User: The target is ribosome hibernation promoting factor from Armatimonadota.

Target sequence: MEVRRQKMEVLVRNAEGNVSEKDREYAAKKLGRLSRYFNQAQRVEMVHREERDGHRVEITVFADGLTIRGEEHDSNLRAAIDHVSDKLENRLKRLKERMRKHVRRRGGELPPALAEGEEEAEEVAEVRVKERKQFLLKPMTIEEAALQMEMLGHPFFVFKNRDTNAIEVLYKRKDGHYGLLQPEP

Starting binder: SLFRRLKEYYADEFEEDATEDERDILTLYYASSALMEAVLEALEEGDFAQARRLLRLIERLAEEGEEEGTEGARIFVENSPGYENFRALLAFLS

Here is the predicted structure of the unmutated complex.
């Protein structure tokens, strides 16, 4: 299984001042609700700064490859937390809806700038490696790879074929059937 | 930059009160979705050179977004559910 749903971790830090244990629990509960908008939520960080006339709260959500940040100031700490949390929740709802509408309206439309390469893009003929990362490819059958691809909603899936012991690519064709890319012997 | 040209291309997809972070996130999502559709078409036609070029454009978009200071672009690359799959496909086609 290549994709994993992770629980949201809520971290509360004080840059200036103090946050009571009861207020930390309030923040954790309120911000934990944001996890329902993500498939792979990682963490939410809250930074509190007590100021002369109230509380400044900055909240950053790291999930599903997104970083979304909000900040509010309020004389009441829980009100500040509520305002930022509600703001972020509304942004997440709007983002998800915009993404859904785009697919319905313009899905598959390739921008002209992407249809034609630029000279600088041709200058890099090989895979550019800025940071090398390794991952484990668990051997699986074509049937298992298809199941993973369908469950994850991926349009293609790179796997190690247990029967051929080779790296292969399963993908969806326009006619709805599967295609398979195999290295030549 | 290619990233900024794409933000202008998708400008009519944004709400008037969309923040810059939201515009960046949506631009990356829209462009990556379009590129993946084009990659699948190239794979079906056996045009592996085109598929590689399109995949490298996705990398370029993420890199340009990161260089321009959008944290979403860096997080998109590192935490995308398809990150390992994307990198493996690019290596496979090389």
């Amino acid at each position: 299984m290549e994709v994993r749903r992770q629980k949201m971790e809520v971290l509360v830090r004080n840059a200036e001042g103090n946050v009571s244990e009861k207020d930390r629990e309030y923040a954790a509960k309120k911000l934990g609700r944001l996890s329902r908008y993500f498939n792979q939520a990682q963490r939410v960080e809250m930074v509190h700064r007590e100021e002369r006339d109230g509380h400044r709260v900055e909240i950053t959500v790291f999930a599903d490859g997104l970083t979304i940040r909000g900040e509010e100031h309020d004389s009441n700490l829980r009100a500040a937390i509520d305002h930022v949390s509600d703001k972020l929740e509304n942004r997440l709802k709007r983002l998800k809806e915009r993404m859904r509408k785009h697919v319905r309206r313009r899905g598959g439309e390739l921008p002209p700038a992407l249809a034609e390469g630029e000279e600088e893009a041709e200058e890099v003929a090989e895979v550019r490696v800025k940071e090398r990362k390794q991952f484990l490819l668990k051997p699986m059958t074509i049937e298992e790879a298809a199941l993973q691809m369908e469950m994850l909603g991926h349009p293609f899936f790179v796997f190690k074929n247990r029967d051929t012991n080779a790296i292969e690519v399963l993908y969806k064709r326009k006619d709805g059937h599967y295609g398979l890319l195999q290295p030549e012997p | 930059s290619l990233f900024r040209r794409l933000k202008e291309y998708y400008a009519d997809e944004f709400e008037e009160d969309a923040t810059e972070d939201e515009r960046d996130i949506l631009t990356l999502y829209y462009a990556s979705s379009a590129l993946m559709e084009a990659v699948l078409e190239a794979l079906e036609e056996g045009d592996f050179a085109q598929a590689r070029r399109l995949l490298r454009l996705i990398e370029r978009l993420a890199e340009e977004g990161e260089e321009e200071g959008t944290e979403g672009a860096r997080i998109f690359v590192e935490n995308s559910p398809g990150y390992e799959n994307f990198r493996a496909l690019l290596a496979f086609l090389s």

All structures and binding outcomes here are computed predictions, not measurements.

Binder Phe86, in helix 5, only grazes target Phe156. Assess whether F86S damages predicted binding.

Reply: It doesn't; predicted binding improves greatly, and this design becomes the template. Ser86 also just grazes Phe156, but binder Met36, Glu37 and Val39 gain packing on target His154, Pro155 and Phe156, respectively. The smaller side chain may let helix 2 settle closer.

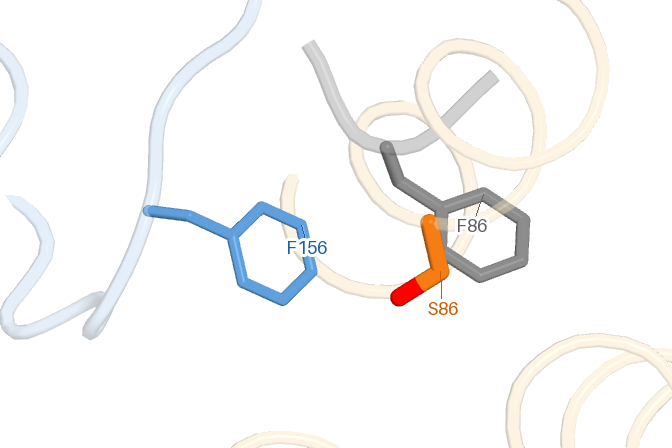
F86S beside target Phe156, with the old side chain gray, the new one orange and target residues blue. Dashes in these pictures mark polar contacts in a single prediction; the discussion ignores those that don't recur across predictions.

User: Binder Leu35, in helix 2, rests against target Leu114. Does L35M improve predicted binding, or is it a liability?

Reply: It's a predicted liability, so the template stays. Met35 still meets Leu114; perhaps branched leucine fits there better than flexible methionine.

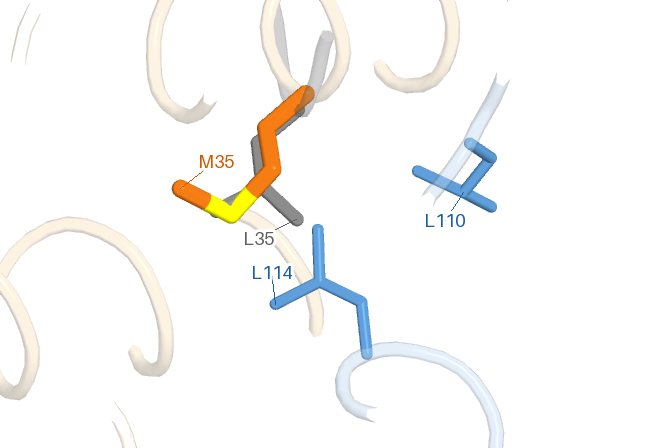
L35M with target Leu110 and Leu114.

User: Binder Asp12, in helix 1, forms salt bridges with target Arg105 and Arg106, while binder Ser86 skims target Phe156. Would the D12S and S86Y design bind weaker than the template, or stronger?

Reply: Much weaker, by prediction. Ser12 has no lasting contact, Tyr86 hardly reaches Phe156, and the helix 2 packing gained earlier disappears. Lost charge pairing and restored aromatic bulk could both contribute.

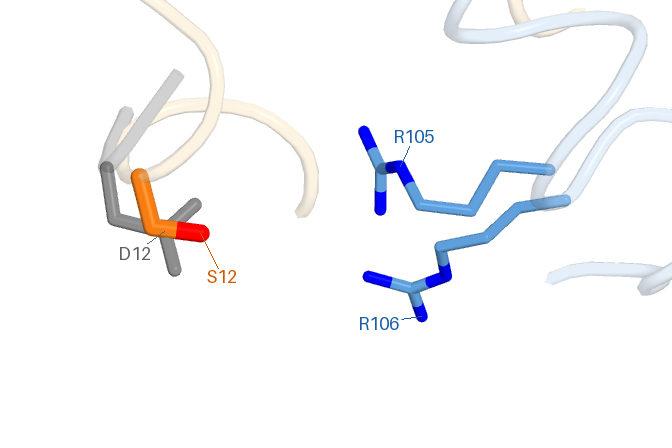
D12S with target Arg105 and Arg106.

User: Binder Leu40, in helix 2, lies against target Pro155 and Tyr171; binder Gln50, in helix 3, has no stable partner. Assess whether L40A with Q50R damages binding.

Reply: It doesn't; modelled binding improves, and both mutations enter the template. Ala40 retains the Pro155 contact, and Arg50 forms a salt bridge with target Glu118. That pairing may help, though neither mutation is tested alone.

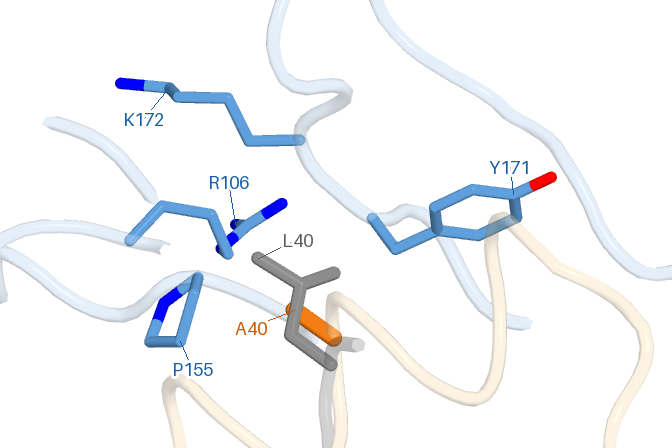
L40A with target Arg106, Pro155, Tyr171 and Lys172.

User: Binder Leu6, in helix 1, contacts target Pro111, Ala113 and Leu114. Binder Asn85, in helix 5, hydrogen-bonds to the target backbone at Phe156 and Val158. Do L6V and N85S help, or are they a liability?

Reply: Neither; they are predicted to be neutral and are not kept. Val6 retains only Leu114, and Ser85 loses the backbone bonds. A new salt bridge from binder Glu44 to target Arg173 may partly compensate.

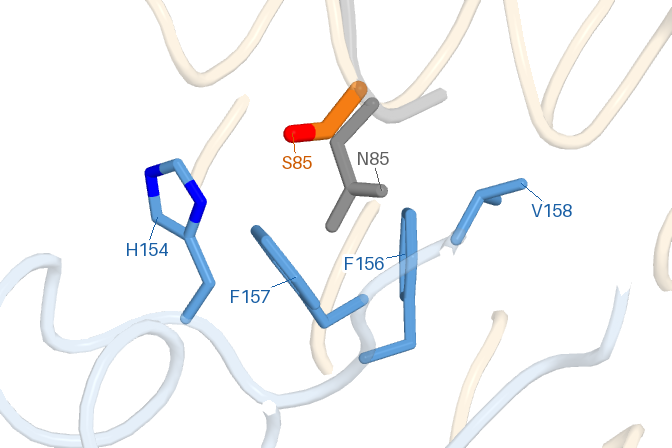
N85S with target His154, Phe156, Phe157 and Val158.

User: Binder Leu89, in helix 5, sits on target Phe156, Val158 and Val169. Would the L89I design bind weaker or stronger?

Reply: Weaker is the prediction. Ile89 loses the Val158 contact, suggesting that branching nearer the backbone covers these hydrophobic strands less well.

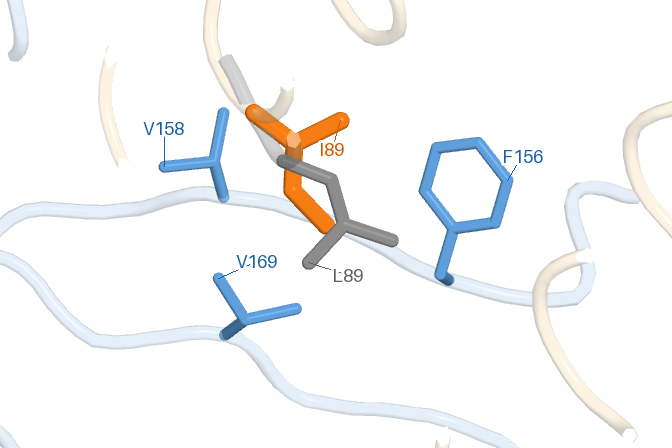
L89I with target Phe156, Val158 and Val169.

User: Binder loop residue Thr19 brushes target Arg91. Binder Tyr30, in helix 2, contacts target His102 and hydrogen-bonds to the backbone of target Arg98. Assess whether T19S with Y30Q damages binding.

Reply: It doesn't; computed binding is stable, and the template is unchanged. Ser19 loses touch, and Gln30 only skims target Arg98 and Val103, so the old contacts seem dispensable in this pose.

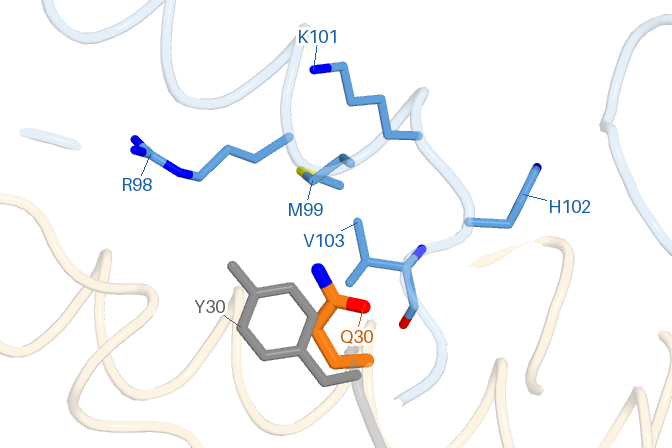
Y30Q with target Arg98, His102 and Val103.

User: Binder Asn79, in helix 4, lightly touches target Gly65. Is N79T an improvement or a liability?

Reply: Neither; it's neutral in the prediction, and Asn79 stays. Threonine makes the same faint contact, so probably little is at stake.

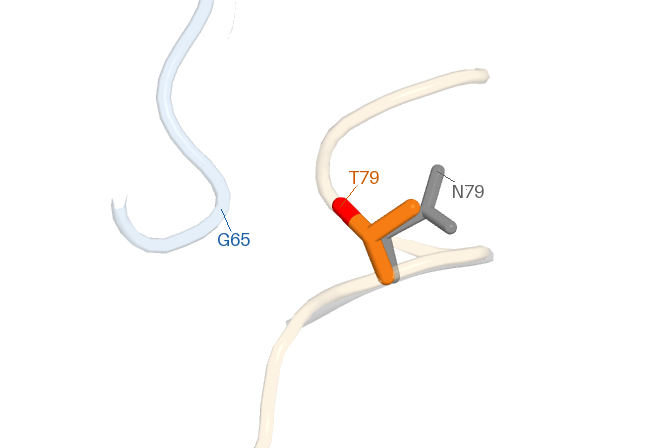
N79T with target Gly65.

User: Binder Arg60, in helix 3, just reaches target Gly117 and Glu120. Would the R60Y design bind weaker or stronger?

Reply: Probably neither; predicted binding is roughly equal, and Arg60 stays. Tyr60 finds no regular partner, but the arginine apparently contributes little.

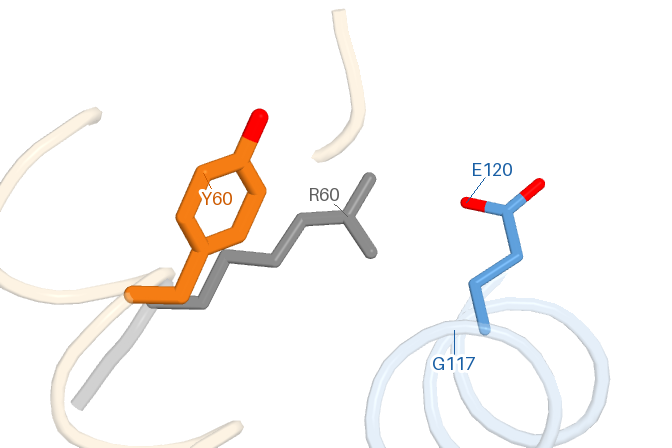
R60Y with target Gly117 and Glu120.

User: Binder Glu44, in helix 2, pairs with target Arg106, contacts target Tyr171 and Arg173, and bonds to the backbone of target Lys174. Binder Asn85 still bonds to target Phe156 and Val158. Assess whether E44T with N85T damages binding.

Reply: It doesn't; predicted binding holds steady, and neither is adopted. Thr44 keeps Arg173, while Thr85 keeps packing against Phe156 and bonding to Val158, which may be enough.

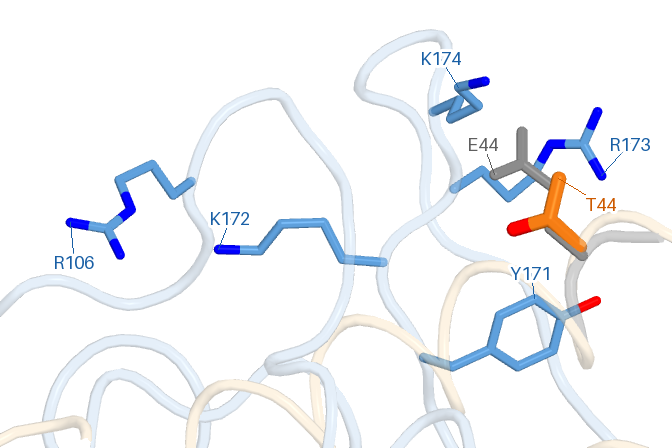
E44T with target Arg106, Tyr171, Arg173 and Lys174.

User: Binder loop residue Asp17 forms a salt bridge with target Arg94. Does D17P improve binding, or is it a liability?

Reply: Neither; the computed effect is neutral, and Asp17 stays. Proline makes no persistent contact, suggesting that this salt bridge adds little.

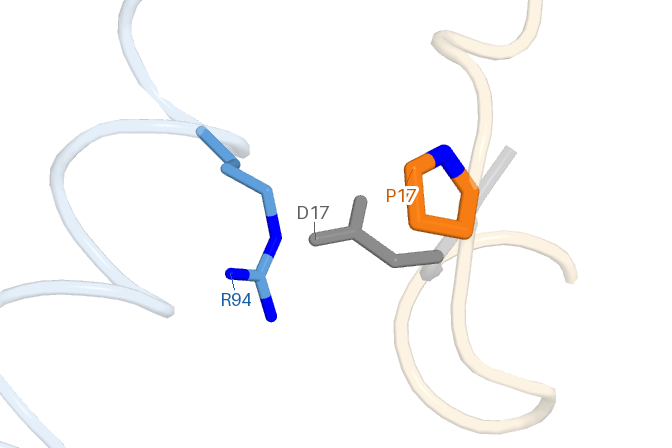
D17P with target Arg94.

User: Binder Pro81, in helix 5, leans on target Leu152. Would the P81V design bind weaker or stronger?

Reply: Roughly equal binding is expected, so Pro81 remains. Val81 keeps Leu152 and adds target His154; either compact nonpolar side chain seems adequate.

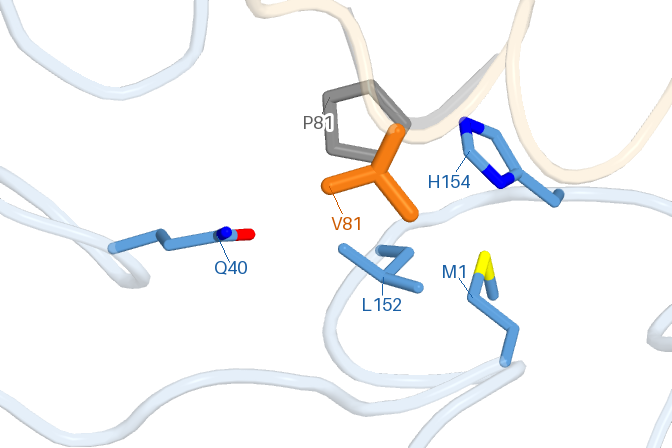
P81V with target Leu152 and His154.

User: Binder Arg50, in helix 3, pairs with target Glu118. Assess whether R50Y damages binding.

Reply: It doesn't; predicted binding improves, making this the template. Tyr50 lies against target Arg105 and Leu110, and the pose shifts: binder Leu6 moves onto target Met99, and binder Tyr9 hydrogen-bonds with target Arg98. The ring plausibly suits the leucine and the arginine's aliphatic stem, though the gain may also come from repositioning.

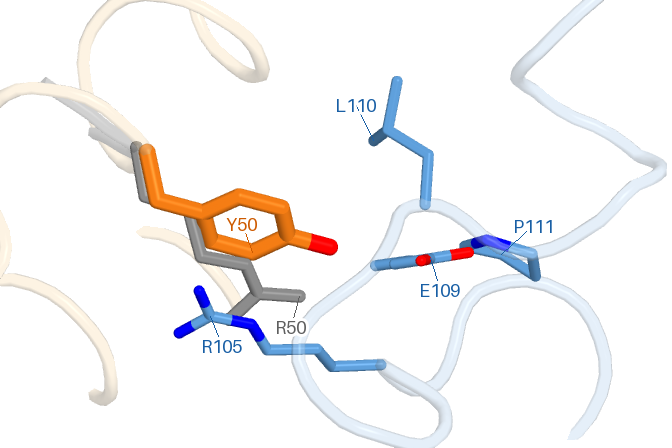
R50Y with target Arg105 and Leu110, the old binder laid onto the new pose.

User: Binder Pro81 still touches target Leu152, and binder Asn85 now hydrogen-bonds to target His154 as well as the Phe156 and Val158 backbone. Are P81W and N85H an improvement or a liability?

Reply: A liability, as modelled. Trp81 contacts Leu152 and His154, while His85 retains only the Val158 hydrogen bond. Smaller replacements are tolerated at both positions in the earlier pose, so bulk at either may be responsible.

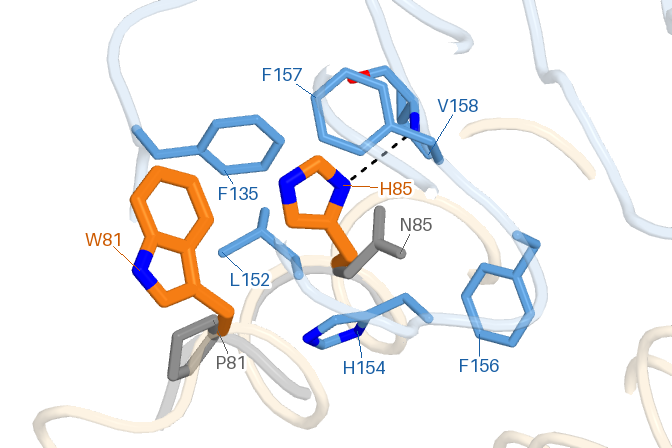
P81W and N85H with target Leu152, His154, Phe156 and Val158.

User: Binder Ala31, in helix 2, nestles against target Met99. Would the A31K design bind weaker or stronger?

Reply: Far weaker, the prediction says. Lys31 finds no stable partner, and binder Leu6 also loses Met99. A long, charged side chain probably cannot fit this close hydrophobic contact.

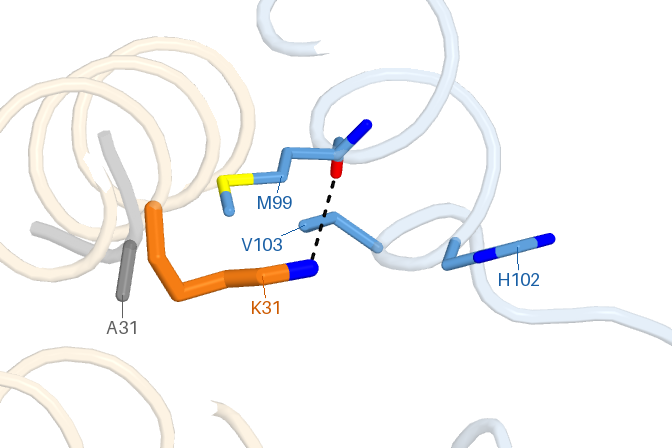
A31K with target Met99, His102 and Val103.

User: Binder Met36, in helix 2, covers target His154, Pro155 and Phe156. Assess whether M36E damages binding.

Reply: It does; predicted binding suffers badly. Glu36 keeps Pro155 and Phe156 but loses His154, and the pose shifts. Pressing a carboxylate against this largely nonpolar patch is likely costly.

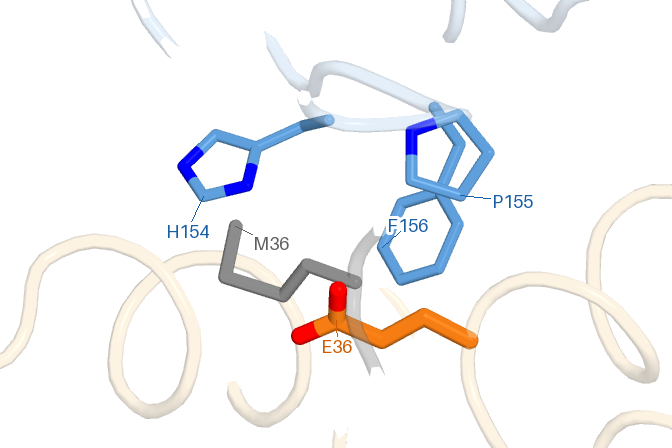
M36E with target His154, Pro155 and Phe156.

User: In binder helix 3, Arg53 contacts target Leu110 and pairs with target Glu118, while Arg60 touches target Ala121. Do R53E and R60H improve binding, or are they a liability?

Reply: They are a large predicted liability. Glu53 sits near the like-charged Glu118, His60 meets target Val124, and the pose moves. Repulsion is a plausible cause, although this design doesn't separate the mutations.

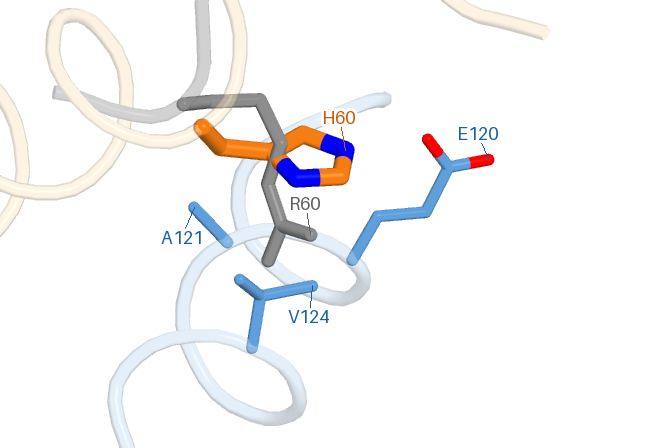
R60H with target Glu120, Ala121 and Val124.

User: Binder Leu2, in helix 1, only brushes target Ala113 and Leu114. Would the L2A design bind weaker or stronger?

Reply: It is expected to bind much more weakly. Ala2 has no lasting contact, and binder Tyr9, Tyr10 and Glu13 lose hydrogen bonds to the target. Leucine's faint contacts don't explain so large an effect; it may help position helix 1.

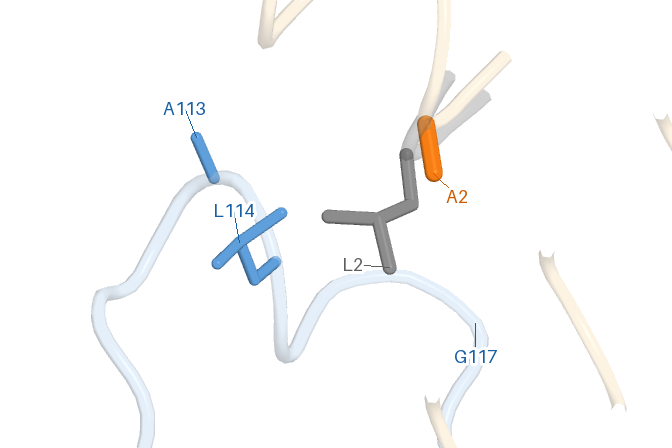
L2A with target Ala113, Leu114 and Gly117.

User: Which design ranks best overall?

Reply: The template carrying F86S, L40A and Q50Y, which is predicted to bind far better than the start.

Final binder: SLFRRLKEYYADEFEEDATEDERDILTLYYASSALMEAVAEALEEGDFAYARRLLRLIERLAEEGEEEGTEGARIFVENSPGYENSRALLAFLS

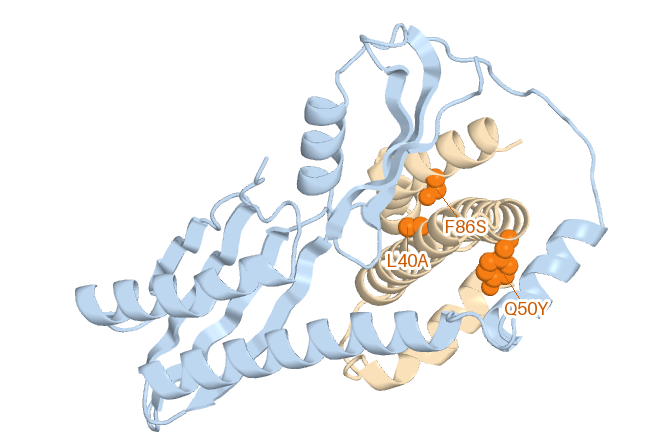
The final complex, with the target pale blue, the binder pale orange and the side chains that differ from the start as orange spheres.

User: What does this target want from a binder?

Reply: The predictions favor hydrophobic cover over target Phe156, Val158, Val169 and Leu181, supplied by binder Met36, Val39, Leu43, Leu89 and Phe92. Nearby, they prefer serine to an aromatic ring at binder position 86 and accept a compact polar residue at 85.

Along the target helix bearing Arg98 and Met99, they favor a small binder Ala31, with Leu6 packing and Tyr9, Tyr10 and Glu13 hydrogen-bonding. Around target Leu110 and Glu118, they favor binder Tyr50 and probably a positive charge at 53. Binder positions 2, 35 and 89 fare best as leucine among the residues tried. The changes to avoid most are lysine at 31, glutamate at 36, alanine at 2 and, probably, an acidic residue facing target Glu118.